Scientist: The target is the bacterial ribonuclease VapC.

Target sequence: MLLDTCFCIDLMRESHKGLSGPATAKMAELKEHEISISLFTLCELRAGAELSKNPQLELRKINLLTEYVEILYPDSSFPVIYGEAEAVLREKGARIPVMDLLIGITAKAAEQAVLTRDTEHFSRIPGLVVETY

Starting minibinder sequence: MMSEARREAYRIAERILAQAGDSPDARRAREIVEEYEGAHDEDDDDVFLFLVILLIAKLGRRR

The two are predicted to dock like this:
Amino acid sequence: MLLDTCFCIDLMRESHKGLSGPATAKMAELKEHEISISLFTLCELRAGAELSKNPQLELRKINLLTEYVEILYPDSSFPVIYGEAEAVLREKGARIPVMDLLIGITAKAAEQAVLTRDTEHFSRIPGLVVETY
Amino acid sequence: MMSEARREAYRIAERILAQAGDSPDARRAREIVEEYEGAHDEDDDDVFLFLVILLIAKLGRRR
Repeated sequence: MLLDTCFCIDLMRESHKGLSGPATAKMAELKEHEISISLFTLCELRAGAELSKNPQLELRKINLLTEYVEILYPDSSFPVIYGEAEAVLREKGARIPVMDLLIGITAKAAEQAVLTRDTEHFSRIPGLVVETY
Repeated sequence: MMSEARREAYRIAERILAQAGDSPDARRAREIVEEYEGAHDEDDDDVFLFLVILLIAKLGRRR
């Protein structure tokens, strides 16, 4: 299961308020899954931490997150998968934000489902399994 | 609310770590739990609660 950026943000916000919330509940259901984030999500989380009211707290949580989840990097297959998907999306007039595409292709290349609130964007990516929370 | 959530989080962490064996993830989690024993500020509690969420997913049992 690849966690998109919105899930990670919700999870980190919910920990501030206790052990409750939709992202926290979904995370507890993932006990048997390999859990990962893309490099692109990590970039977005670190940028968000630098812009937050408490950057040191956010960075502590990001560092802890990276100790327990795998970070997936693009490999040599990524440009081929990306190009095929982008072409399909353009042909259908269904383009999505580039960061969502980069995250989604990371999940597709690793043969993992993406976990997101933004099912509309990710569901446009051909052959990608999308889960929500 | 925060002290109640922290106590519940601590009970959950104890149950998971008691059953987790001697994996690198379990050893790291035990070290972090030990760092958060005692007096803490609100930020330390927040990080500890986030750790417990990660432990449930990584080391929790599903069967």

Colleague: Every structure and binding outcome here is predicted from modeled complexes, not measured.

Scientist: The first trial makes I53→W in the binder's third helix and R62→L in its tail. What happens?

Colleague: A large predicted loss. I53 lies against target L11, S15, L19, T24 and M27, and R62 against target E32. The variant cannot be placed reliably. Tryptophan may be too bulky for that patch, but the changes aren't separated.

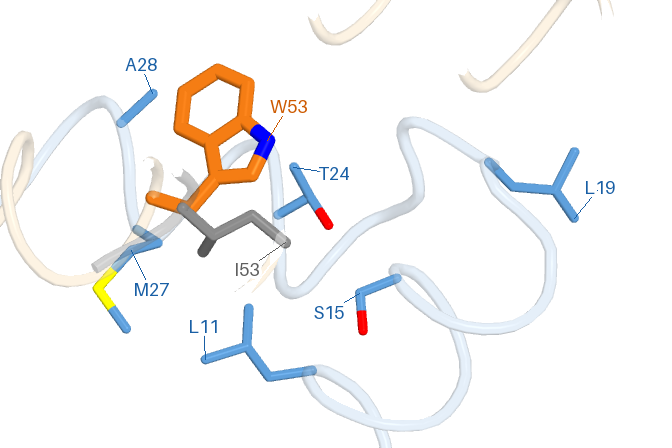
I53→W near target L11, S15, L19, T24 and M27, with the old side chain gray, the new one orange and target residues blue. Each close-up shows one of several predicted models, with close polar atoms joined by dashes; a bond that most other predictions lack is treated as absent in the text.

Scientist: What about D46→S and F50→Y in helix 3, with R63→Y in the tail?

Colleague: That is a poorer predicted binder. D46 hydrogen-bonds to target S15 and H16 and forms a salt bridge with target K61; serine offers only a hydrogen bond to that lysine. Y50 keeps phenylalanine's largely nonpolar neighbors, where its hydroxyl may fit poorly. Y63 makes no lasting contact.

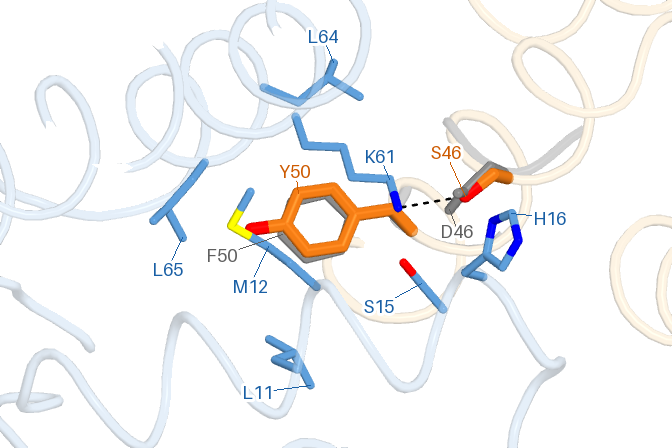
F50→Y and D46→S with target L11, M12, S15, H16 and K61.

Scientist: And A29→G, in helix 2?

Colleague: A predicted gain, so it joins the parent sequence. Alanine only grazes target Y68, whereas glycine's backbone hydrogen-bonds to it, and binder K58 gains a bond to that tyrosine's backbone. Removing the methyl group probably allows a closer approach.

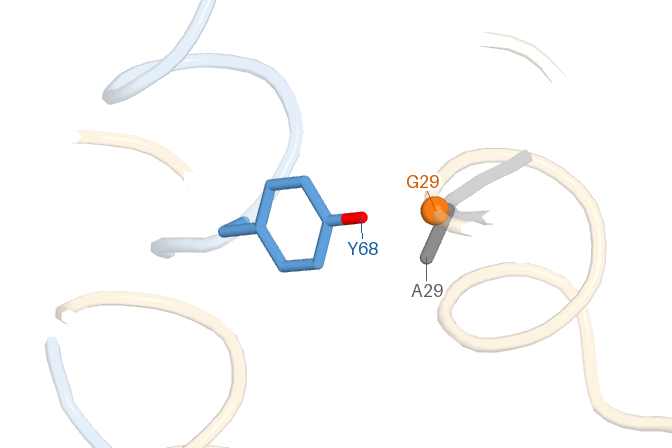
A29→G beside target Y68.

Scientist: How does F50→L fare with R61→L in the tail?

Colleague: The pair is predicted to be tolerated, with no gain, so the parent sequence stays. L50 contacts target L11, K61 and L64 but gives up M12, S15 and L65, and binder D46 loses its bond to target S15. A smaller hydrophobe apparently suffices. Either tail residue just brushes target K31.

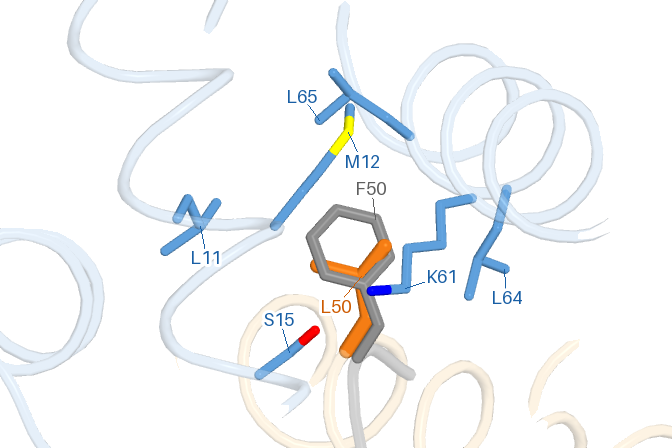
F50→L among target L11, M12, S15, K61, L64 and L65.

Scientist: What do A9→W in helix 1 and D43→H in helix 3 do?

Colleague: They are predicted to be very damaging. D43 hydrogen-bonds to target N54 and rests on target L57, while A9 hardly reaches target L19. Either ring might crowd the interface, but there is no dependable complex to show it.

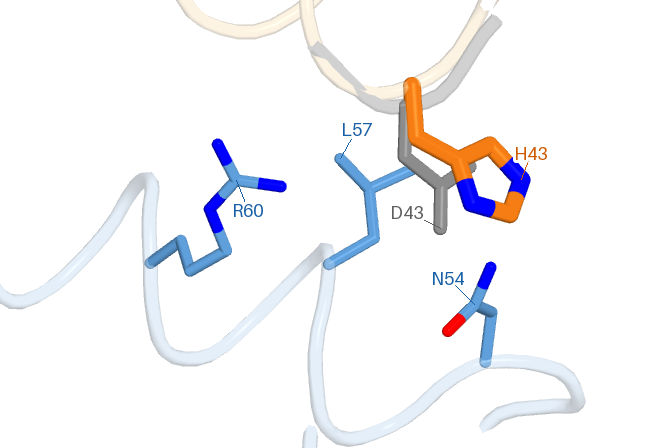
D43→H near target N54, L57 and R60.

Scientist: What about A57→R, late in helix 3?

Colleague: On this parent sequence, the predicted loss is large. Alanine sits against target M27, and with arginine no convincing arrangement emerges. The long, charged side chain may be hard to accommodate in this background.

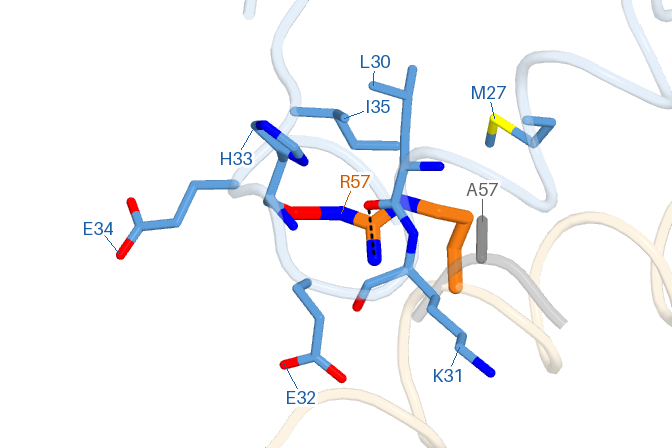
A57→R with target M27, L30, K31, H33 and I35.

Scientist: And D46→Y, V47→E and I56→Q, all in helix 3?

Colleague: They give a poorer predicted binder. Y46 still touches target H16 and L57 but lacks aspartate's hydrogen bonds and salt bridge, and Q56 loses isoleucine's contact with target A28. E47 gains a salt bridge to target R60, apparently too little to compensate.

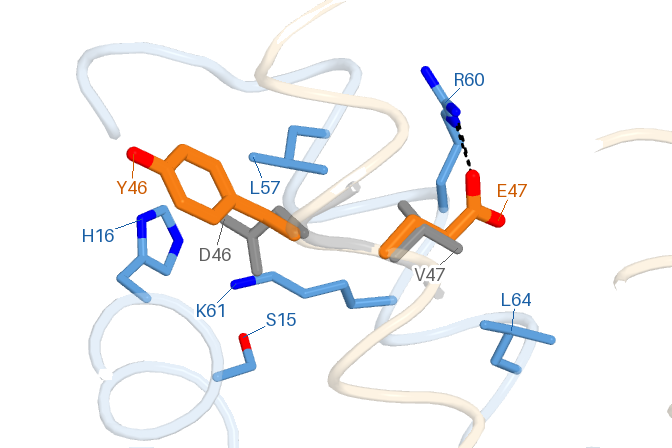
D46→Y and V47→E with target S15, H16, L57, R60 and K61.

Scientist: What does D44→Q do, early in that helix?

Colleague: It brings a predicted loss. Aspartate pairs with the positive charge of target R60, whereas the longer, neutral glutamine finds no stable partner. Losing the bridge may contribute, though so may something particular to glutamine.

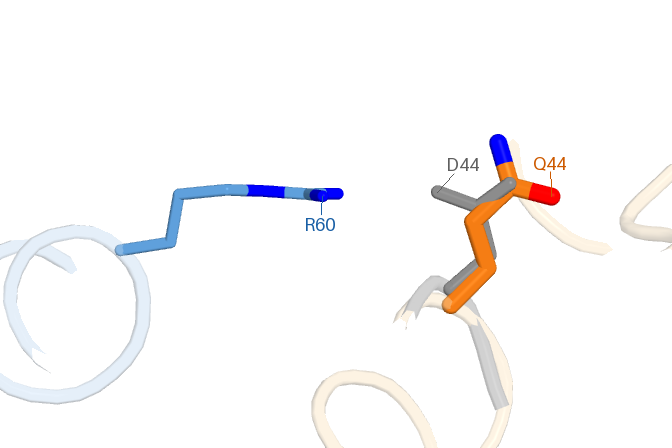
D44→Q beside target R60.

Scientist: How about L49→R and L51→F, also in helix 3?

Colleague: Together they are predicted to be advantageous, and both enter the parent sequence. R49 keeps leucine's contact with target L19, adds target G18, and hydrogen-bonds to the backbone of target S15 and H16. Arginine plausibly suits the exposed carbonyls at that helix end. F51 stays on target Y68 but leaves target L64, and binder L55 loses its contact with the tyrosine. In the tail, R61 gains a backbone bond to target K31 and R62 a salt bridge to target E32. Neither change can be credited alone.

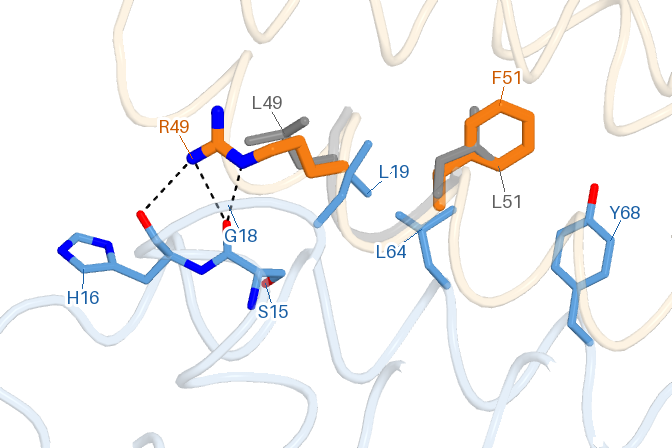
L49→R and L51→F with target S15, H16, G18, L19, L64 and Y68.

Scientist: What comes of I32→L in helix 2, with V47→A and A57→R?

Colleague: A much poorer predicted binder. R57 contacts target M27 and I35 and bonds to the backbone of target H33. However, A47 loosens valine's contact with target R60, L32 no longer grazes target L64, and binder D25 and G29 lose their backbone bonds to target Y68. Helix 2 may be less well seated.

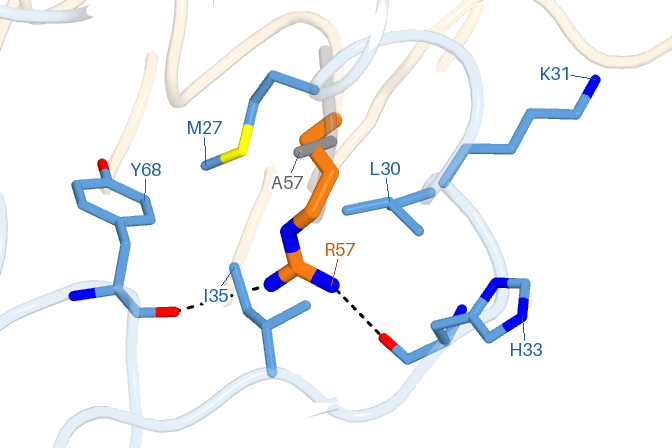
A57→R near target M27, H33, I35 and Y68.

Scientist: And Y36→E in helix 2, with D46→H and F51→V?

Colleague: The predicted loss is large, with no trustworthy placement of the binder. The changes replace Y36, which bonds to target R60, the D46 that links target S15, H16 and K61, and the ring resting on target Y68. Any could be responsible.

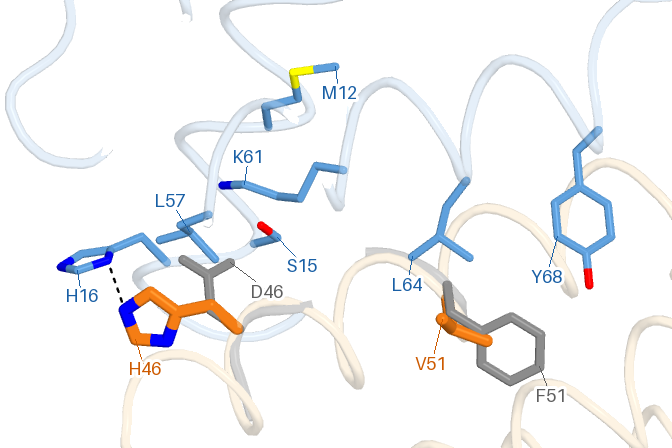
D46→H and F51→V with target S15, H16, K61, L64 and Y68.

Scientist: What about V47→T and K58→Y in helix 3?

Colleague: These are predicted to be strongly damaging. The more polar T47 only skims target R60. Y58 still lies on target Y68 but lacks lysine's bond to its backbone, and the bonds from binder D25 and G29 vanish too. Weakening both sites together may explain it.

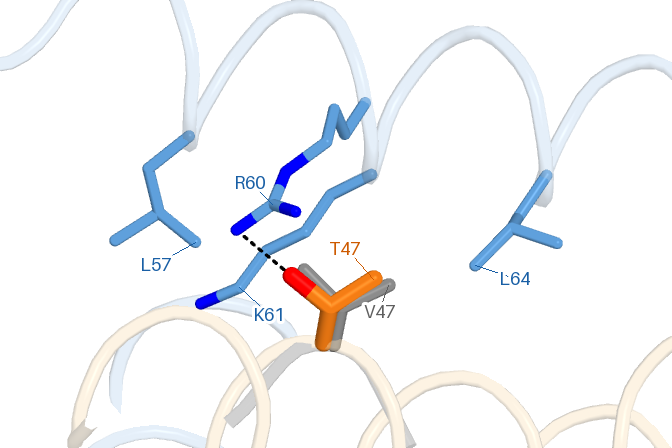
V47→T among target L57, R60, K61 and L64.

Scientist: How do D44→A and R62→P fare?

Colleague: Predicted binding is essentially unchanged, and neither is kept. The salt bridges to target R60 and E32 disappear, as do backbone bonds to target Y68 and K31. So the missing bridge alone seems not to explain D44→Q, and the contacts leave the difference unresolved.

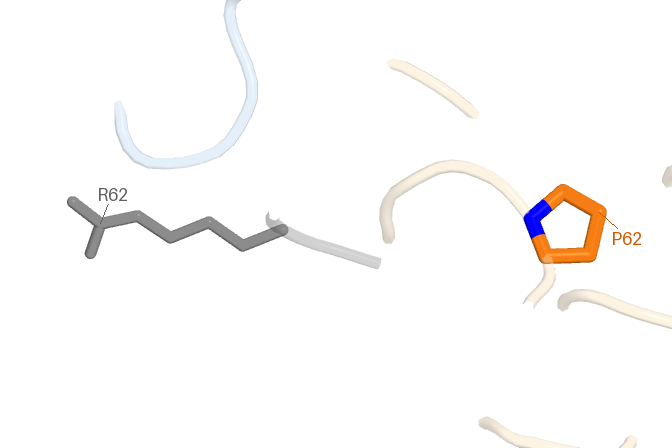
R62→P, with the old binder laid onto the new pose and no target residue close enough to draw.

Scientist: And V47→K, F50→L and I53→Q?

Colleague: That combination is a poorer predicted binder. K47 lies against target R60 and K61, where like charges may repel, and binder Y36 loses its bond to that arginine. Q53 bonds to target T24 and the L11 backbone but leaves M27, bringing polarity to a largely greasy patch. L50 loses target S15 and L65, though its earlier tolerance makes it less suspect.

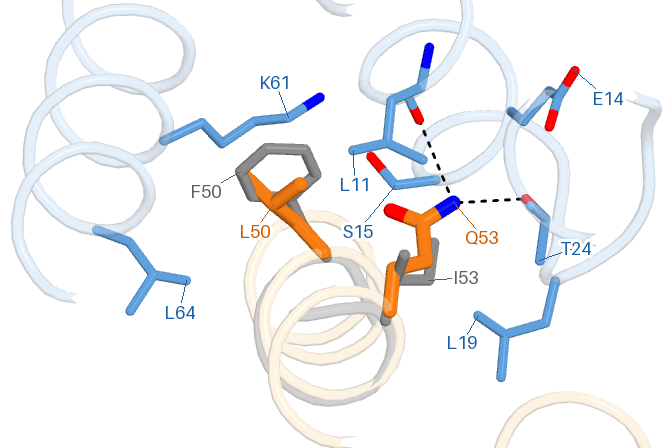
F50→L and I53→Q with target L11, S15, L19, T24, K61 and L64.

Scientist: What does R28→G do in helix 2?

Colleague: It is predicted to be damaging. Glycine cannot keep arginine's salt bridge to target E67 and may also loosen the helix. Binder D25 lets go of target Y68, and binder R62 loses its bridge to target E32.

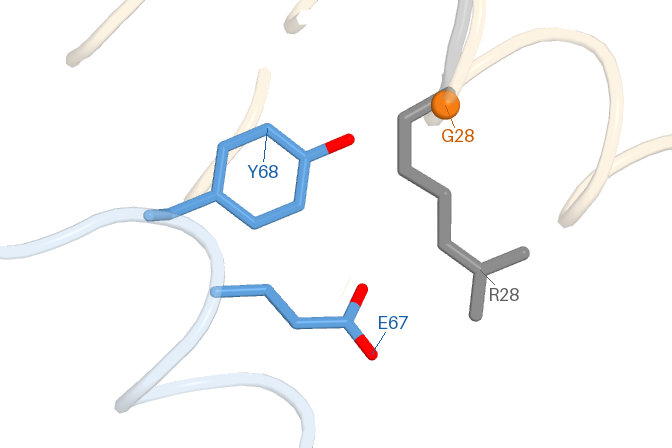
R28→G beside target E67 and Y68.

Scientist: What comes of Y36→F with V47→A and A57→R?

Colleague: A better predicted binder, which becomes the parent sequence. F36 trades tyrosine's hydrogen bond for packing against target R60, which A47 also contacts. R57 extends beyond alanine's reach, along target M27, L30, K31 and I35, and bonds to the backbone of target H33. Binder I32 settles on target Y68, and binder F50 and F51 on target L64, although D25 and G29 lose their bonds to the tyrosine.

The same changes at 47 and 57 accompany a large predicted loss alongside I32→L. Their value therefore seems to depend on having F36, keeping I32, or both.

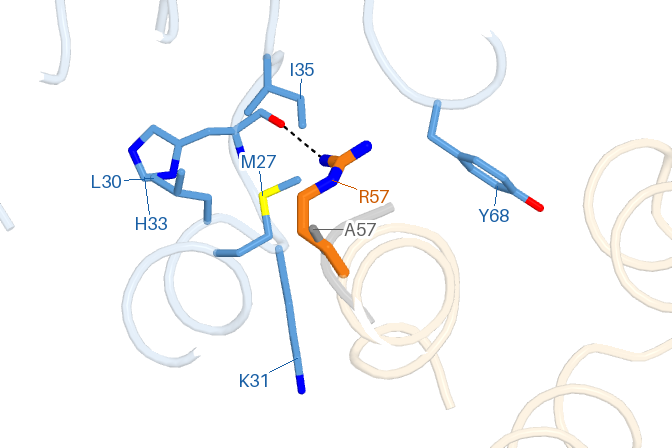
A57→R with target M27, L30, K31, H33 and I35.

Scientist: And A5→E, in helix 1?

Colleague: It is predicted to be neutral and isn't kept. Neither residue makes lasting contact with the target, which probably explains why.

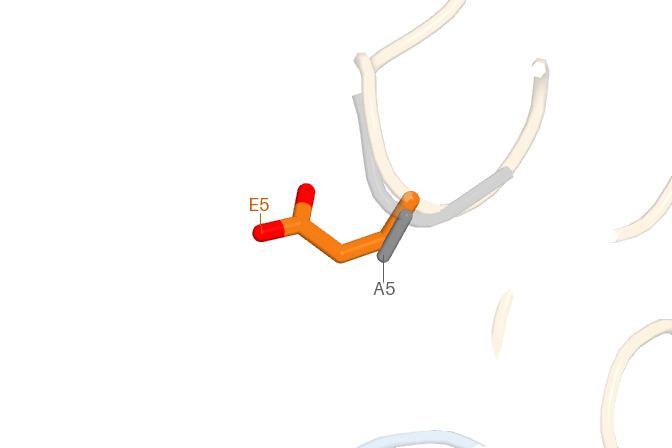
A5→E, with no target residue close enough to draw.

Scientist: Which design is best overall?

Colleague: The one carrying A29→G, Y36→F, V47→A, L49→R, L51→F and A57→R. It is a far better predicted binder than the start, with a confidently modeled interface.

Final sequence: MMSEARREAYRIAERILAQAGDSPDARRGREIVEEFEGAHDEDDDDAFRFFVILLIRKLGRRR

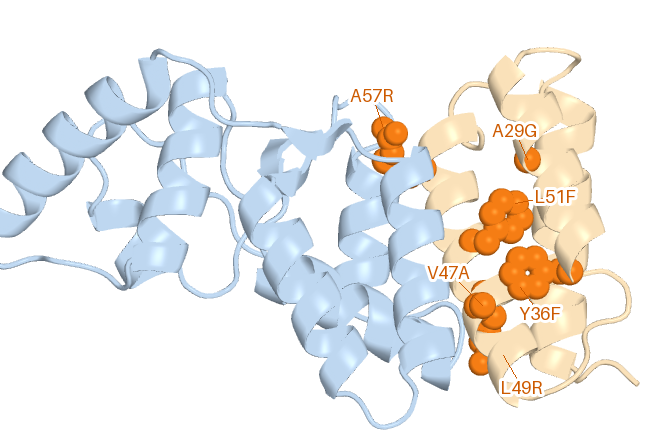
The final complex, with the target pale blue, the binder pale orange and side chains that differ from the start as orange spheres.

Scientist: So what does this target want from a binder?

Colleague: The predictions favor a hydrophobic face on helix 3, with F50, F51, I53 and L54 covering target L11, M12, L19, M27, L64, L65 and Y68. Leucine appears tolerable at 50. Helix 2 adds I32 against target L64 and Y68, with glycine preferred to alanine at 29.

Around that face, they favor matched polar partners: D46 for target S15, H16 and K61, D43 for target N54, R28 for target E67, and R49 for the backbone of target S15 and H16. Binder R57 is favored only in a design that also has I32, F36 and A47.

They disfavor combinations that replace D46, put tryptophan or glutamine at binder position 53, or put polar or charged residues at 47, though none of those changes is tested alone. Glutamine at 44 and glycine at 28 each bring a predicted loss on their own.